# Substitutions in a nanobody against an AraC family regulator

The surface covered by the binder in this study was a largely helical patch of an AraC family transcriptional regulator from Bacillota, bearing aromatic, polar and charged side chains. The target sequence may represent a single domain of the protein.

Target sequence: MLRCFKNITGQSPFEYLKNYRLRNTAYMIKNTSDSINAICGLCGFDDHSYFSKAFKEAYGCSPRDFRK

Starting nanobody (VHH): QVQLVETGGGLVQTGGSLRLSCKASGRDVSRYSMGWFRQAPGKERDFVAKISSSGSSTTYADSVKGRFTISRDNASNMVYLLMNNLKPEDTAVYYCAATWDMKTDLVYAEFFDYWGQGTQVTVSS

All structures were modelled, and the effect of each substitution was inferred by computation rather than measured. Residues are numbered sequentially along each chain, not by an antibody scheme. Each mutant was built from, and compared with, the best design so far, called the working design.

## Mutant 1: R31V

When R31V was introduced into the starting nanobody, predicted binding declined. Neither the original nor this CDR1 mutant could be placed reliably on the target, so no contacts could explain the difference. The starting sequence remained the working design.

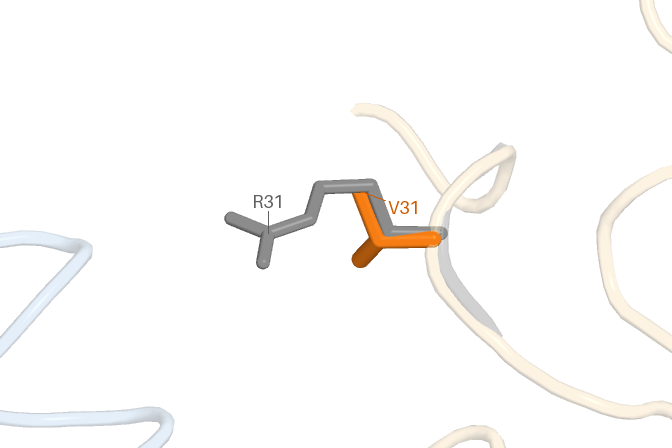
R31V, with the old binder laid onto the new pose and no target residue close enough to draw; close-ups show old side chains in gray, new ones in orange and target residues in blue. In every panel, a dashed line is a polar contact in that particular model; the description keeps to bonds found in a majority of the models.

## Mutant 2: Y32L

In the computational screen, Y32L was predicted to strengthen binding greatly. The nanobody now took up a well-defined position, although L32, in CDR1, made no consistent contact with the target. The smaller side chain may have acted indirectly, by changing how the binding loops settled. This mutant became the working design.

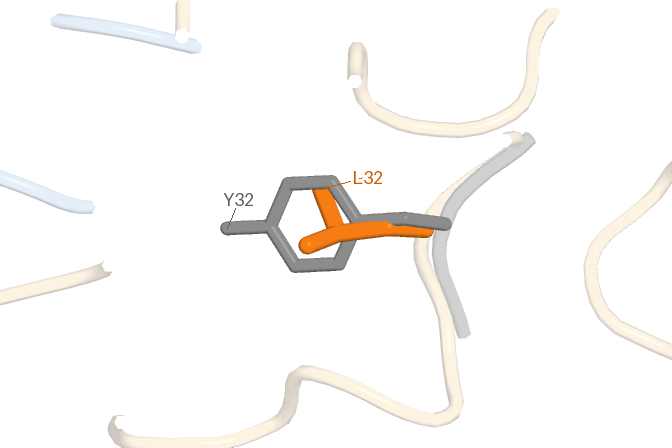
Y32L, with no target residue close enough to draw.

## Mutant 3: D101P

Carrying D101P, the modelled complex appeared less stable than that of the working design. Aspartate and proline at this CDR3 position both only grazed target A58 and Y59, while binder Y108 gained a hydrogen bond to the backbone of target I8. These contacts did not account for the decline, and the substitution was set aside.

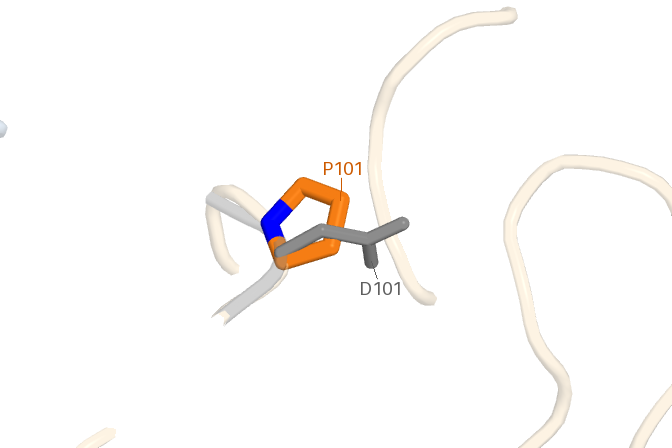
D101P, with no target residue near enough to be shown.

## Mutant 4: Y114W

The predicted affinity of the Y114W mutant came out far behind that of the working design. In CDR3, Y114 had rested against target Y27 and hydrogen-bonded to target N31; with tryptophan, the binding position became uncertain. The larger ring, lacking the hydroxyl, probably could not reproduce this pairing. Tyrosine was retained.

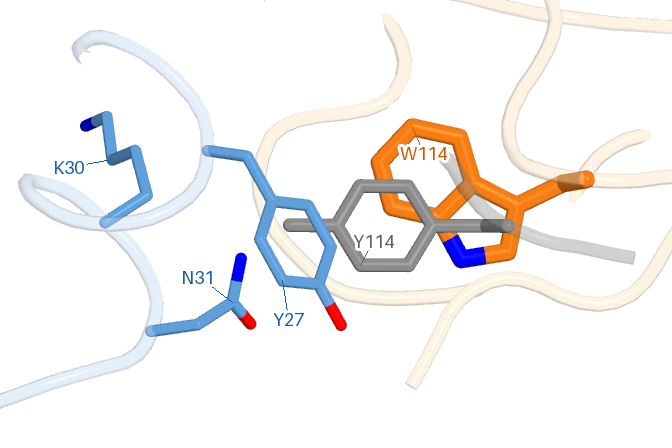
Y114W beside target Y27, K30 and N31.

## Mutant 5: M102F

In the presence of M102F, predicted binding appeared sharply diminished. The CDR3 methionine had lain against target N19, L22 and Y59, and phenylalanine kept these contacts while adding A58. Binder K103 gained contact with target E57, but binder E110 lost its packing against target Y16. A rigid ring may have fitted less comfortably than the flexible methionine, which was kept.

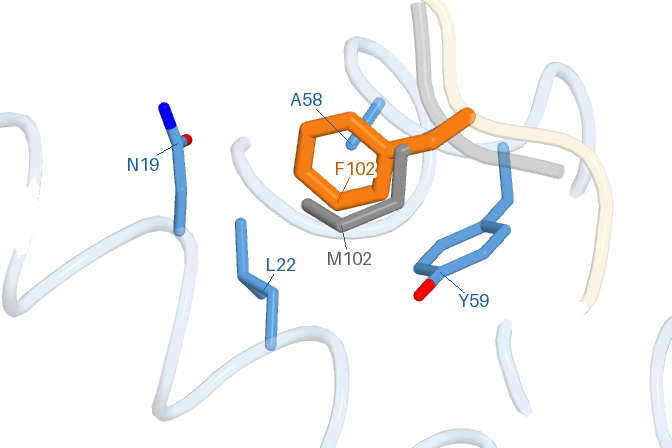
M102F among target N19, L22, A58 and Y59.

## Mutant 6: F112E

When F112E was introduced into CDR3, predicted binding declined. Glutamate, like phenylalanine, merely brushed target R23 and formed no salt bridge with it. The backbone of binder E110 also lost its hydrogen bond to R23, suggesting that the ring had helped to shape the loop. The working design was unchanged.

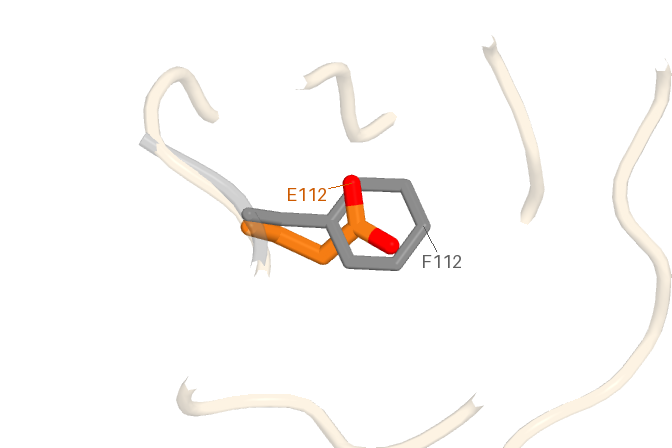
F112E, with no target residue close enough to draw.

## Mutant 7: Y114D

Y114D was predicted to weaken binding. The short, charged aspartate kept neither of the tyrosine's contacts with target Y27 and N31. Although binder W100 gained contact with target Y59, binder E110 lost its interactions with target Y16 and R23, and binder D113 its packing against R23. The tyrosine thus seemed to steady the neighbouring loop, and it stayed.

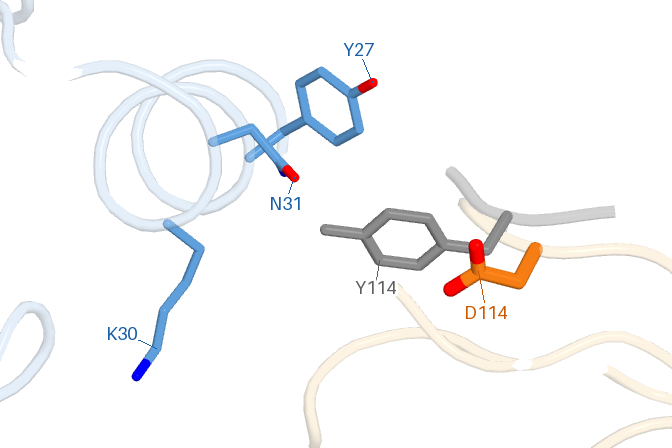
Y114D with target Y27, K30 and N31.

## Mutant 8: R27Q, D28N and Y114F

Carrying R27Q, D28N and Y114F, the modelled complex appeared much less stable. Binder position 27, in CDR1, had no lasting target contact with either side chain. Neutralising binder D28 reduced its salt bridge with target K30 to a glancing contact, and F114 lost both the hydrogen bond to target N31 and the packing against target Y27.

Binder T104 gained contact with target N19, while binder D113 lost its packing against target R23. The missing charge and the missing hydroxyl were both plausible causes, but their effects could not be separated. None of the three substitutions was kept.

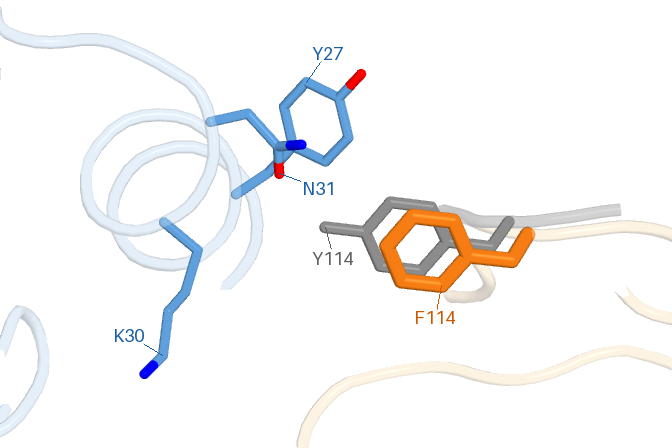
Y114F beside target Y27, K30 and N31.

## Mutant 9: Y114R

The predicted affinity of the Y114R mutant fell far behind that of the working design, and the nanobody could no longer be placed with confidence. Arginine can donate hydrogen bonds, but it was apparently a poor replacement for a phenol ring that met both target Y27 and N31. It was not adopted.

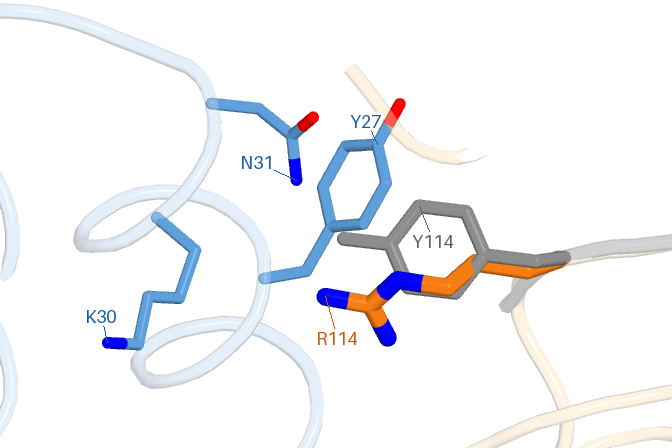
Y114R laid onto the earlier design's pose, with target Y27, K30 and N31.

## Mutant 10: R27E

In the presence of R27E, predicted binding appeared essentially unaffected. Neither side chain at this CDR1 position engaged the target consistently, which probably explains why a charge reversal was tolerated. The working design kept its arginine.

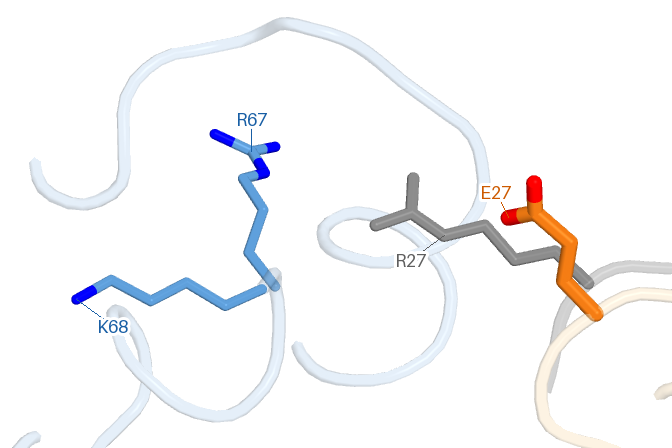
R27E with target R67 and K68.

## Mutant 11: D101I

When D101I was introduced, predicted binding declined steeply. The aspartate had only skimmed target A58 and Y59, yet with isoleucine the complex had no dependable arrangement. Such light contacts explained little, and an effect on CDR3 conformation seemed more likely. The mutant was discarded.

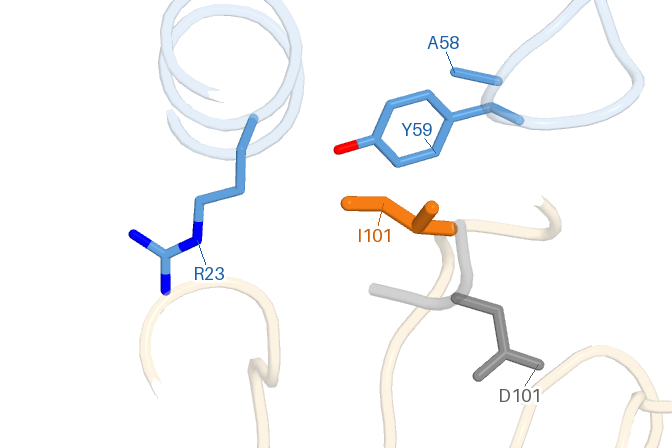
D101I with target R23, A58 and Y59.

## Mutant 12: K103H

K103H was predicted to leave binding about unchanged. The main-chain hydrogen bond between this CDR3 position and target A58 survived. Histidine added packing against A58 and a hydrogen bond to the backbone of target E57, but binder E110 lost its packing against target Y16. Gains and losses may have cancelled, and lysine was retained.

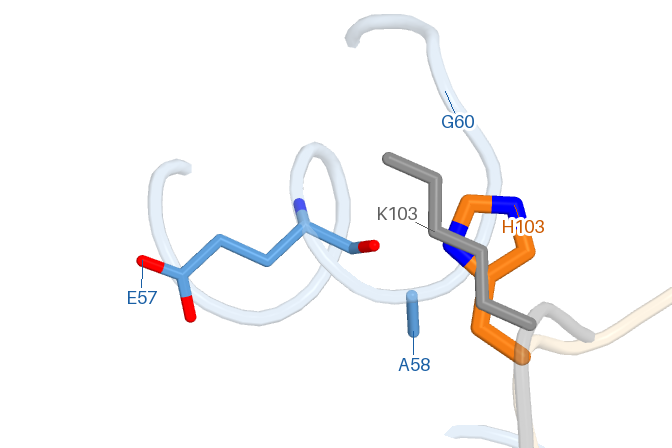
K103H beside target E57, A58 and G60.

## Mutant 13: Y108R

Carrying Y108R, the modelled complex appeared more stable than that of the working design. The CDR3 tyrosine had made no persistent target contact, whereas arginine lay against target T9. Its long, flexible side chain may have reached a surface that the ring could not. This mutant became the working design.

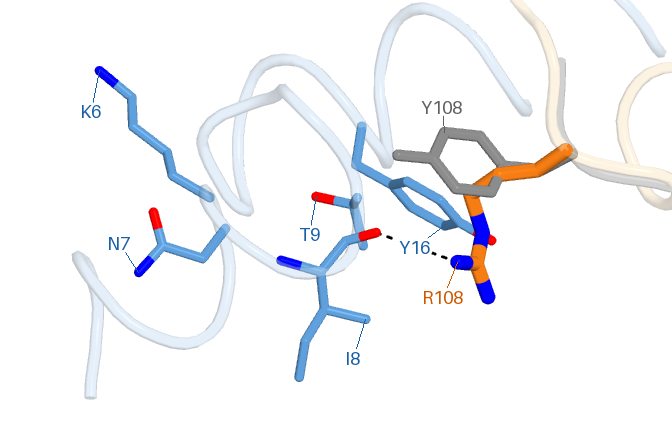
Y108R with target K6, N7, I8, T9 and Y16.

## Mutant 14: D101Y, R108M and F111L

The predicted affinity of the mutant combining D101Y, R108M and F111L came out far behind, and its placement on the target was unreliable. Previously, binder D101 had grazed target A58 and Y59, R108 had met target T9, and F111 had nestled against target Y16, N19, Y20 and R23. Leucine might fill that broad site poorly, but any of these CDR3 substitutions could have contributed. All three were dropped.

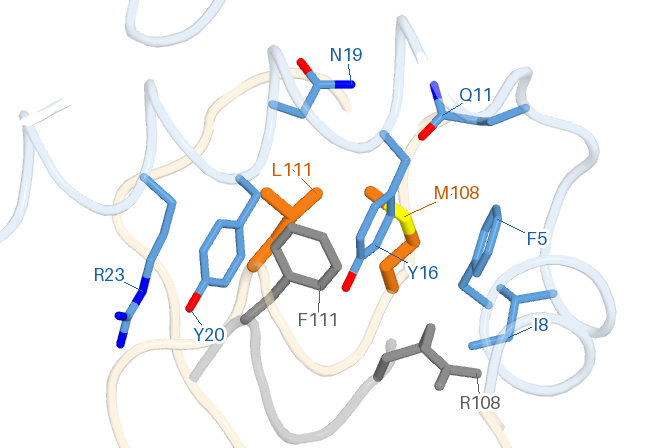
F111L and R108M with target F5, I8, Q11, Y16, N19, Y20 and R23.

## Mutant 15: T99I, D101P and L106P

In the presence of T99I, D101P and L106P, all in CDR3, predicted binding appeared enhanced. Position 99 gave up a faint contact with target R23, and position 106 similar ones with target Q11 and N19, while P101 still skimmed target A58 and Y59.

The larger changes lay elsewhere. The backbones of binder F111 and F112 gained hydrogen bonds to target R23, and binder Y114 gained packing against target N31. Binder E110 lost its backbone bond to R23, D113 its packing against R23, and W100 its contact with target A26.

Proline restricts the backbone, so the set may have reshaped the loop. No single substitution could be credited, and D101P alone had been unfavourable in an earlier background. All three entered the working design.

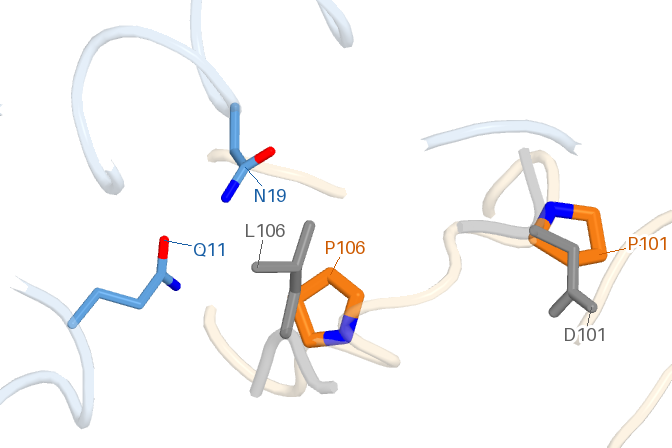
D101P and L106P with target Q11 and N19.

## Mutant 16: F112R

When F112R was introduced, predicted binding declined sharply and the model no longer gave a trustworthy pose. F112 had bonded to target R23 through its backbone, which arginine could in principle also do. As with F112E, removing the ring may have unsettled the loop, and a positive charge near R23 may have added repulsion. Phenylalanine was kept.

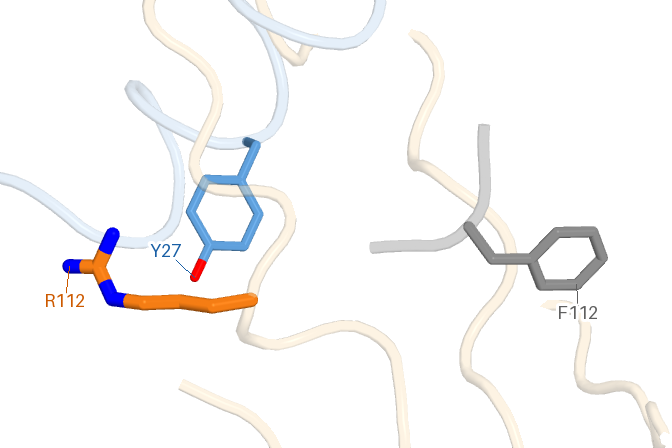
F112R laid onto the earlier design's pose, with target Y27.

## The resulting design

Mutant 15 was the best design overall, carrying Y32L, T99I, D101P, L106P and Y108R. It was predicted to bind far better than the starting nanobody, through a confidently modelled interface.

Final sequence: QVQLVETGGGLVQTGGSLRLSCKASGRDVSRLSMGWFRQAPGKERDFVAKISSSGSSTTYADSVKGRFTISRDNASNMVYLLMNNLKPEDTAVYYCAAIWPMKTDPVRAEFFDYWGQGTQVTVSS

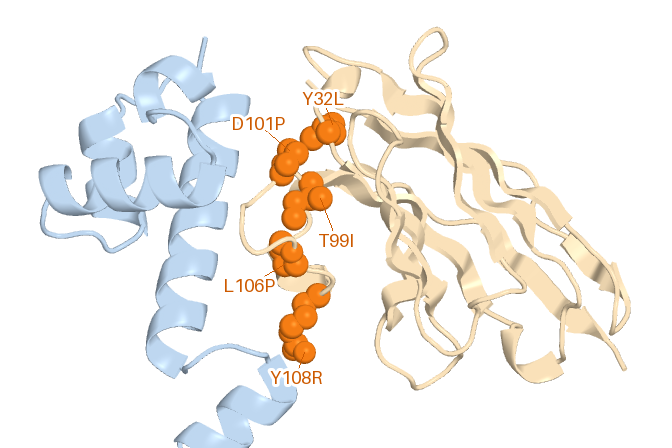
The final complex, with the target in pale blue, the binder in pale orange and side chains that differ from the start as orange spheres.

## What the target wants from a binder

The predictions favoured an interface carried by CDR3. Binder F111 set an aromatic ring against target Y16, N19, Y20 and R23, W100 covered target K30 and F66, and the flexible M102 met target N19 and Y59. Binder Y114 combined packing against target Y27 and N31 with a hydrogen bond to N31, and no replacement tried matched it.

Polar contacts complemented this packing. Binder D28, D113 and K103 formed salt bridges with target K30, R23 and E57, respectively, although histidine was tolerated at 103. Binder E110 hydrogen-bonded to target Y16, and main-chain bonds joined binder 103 to target A58 and binder 111 and 112 to target R23. Of these residues, W100, E110 and D113 were never varied, and D28 and F111 only in combinations.

The predictions also favoured leucine at binder position 32, arginine at 108 and the I99, P101 and P106 set, although none was among the principal final contacts. They argued against replacing Y114, putting phenylalanine at 102, placing a charge at 112, or introducing isoleucine or proline at 101 on its own.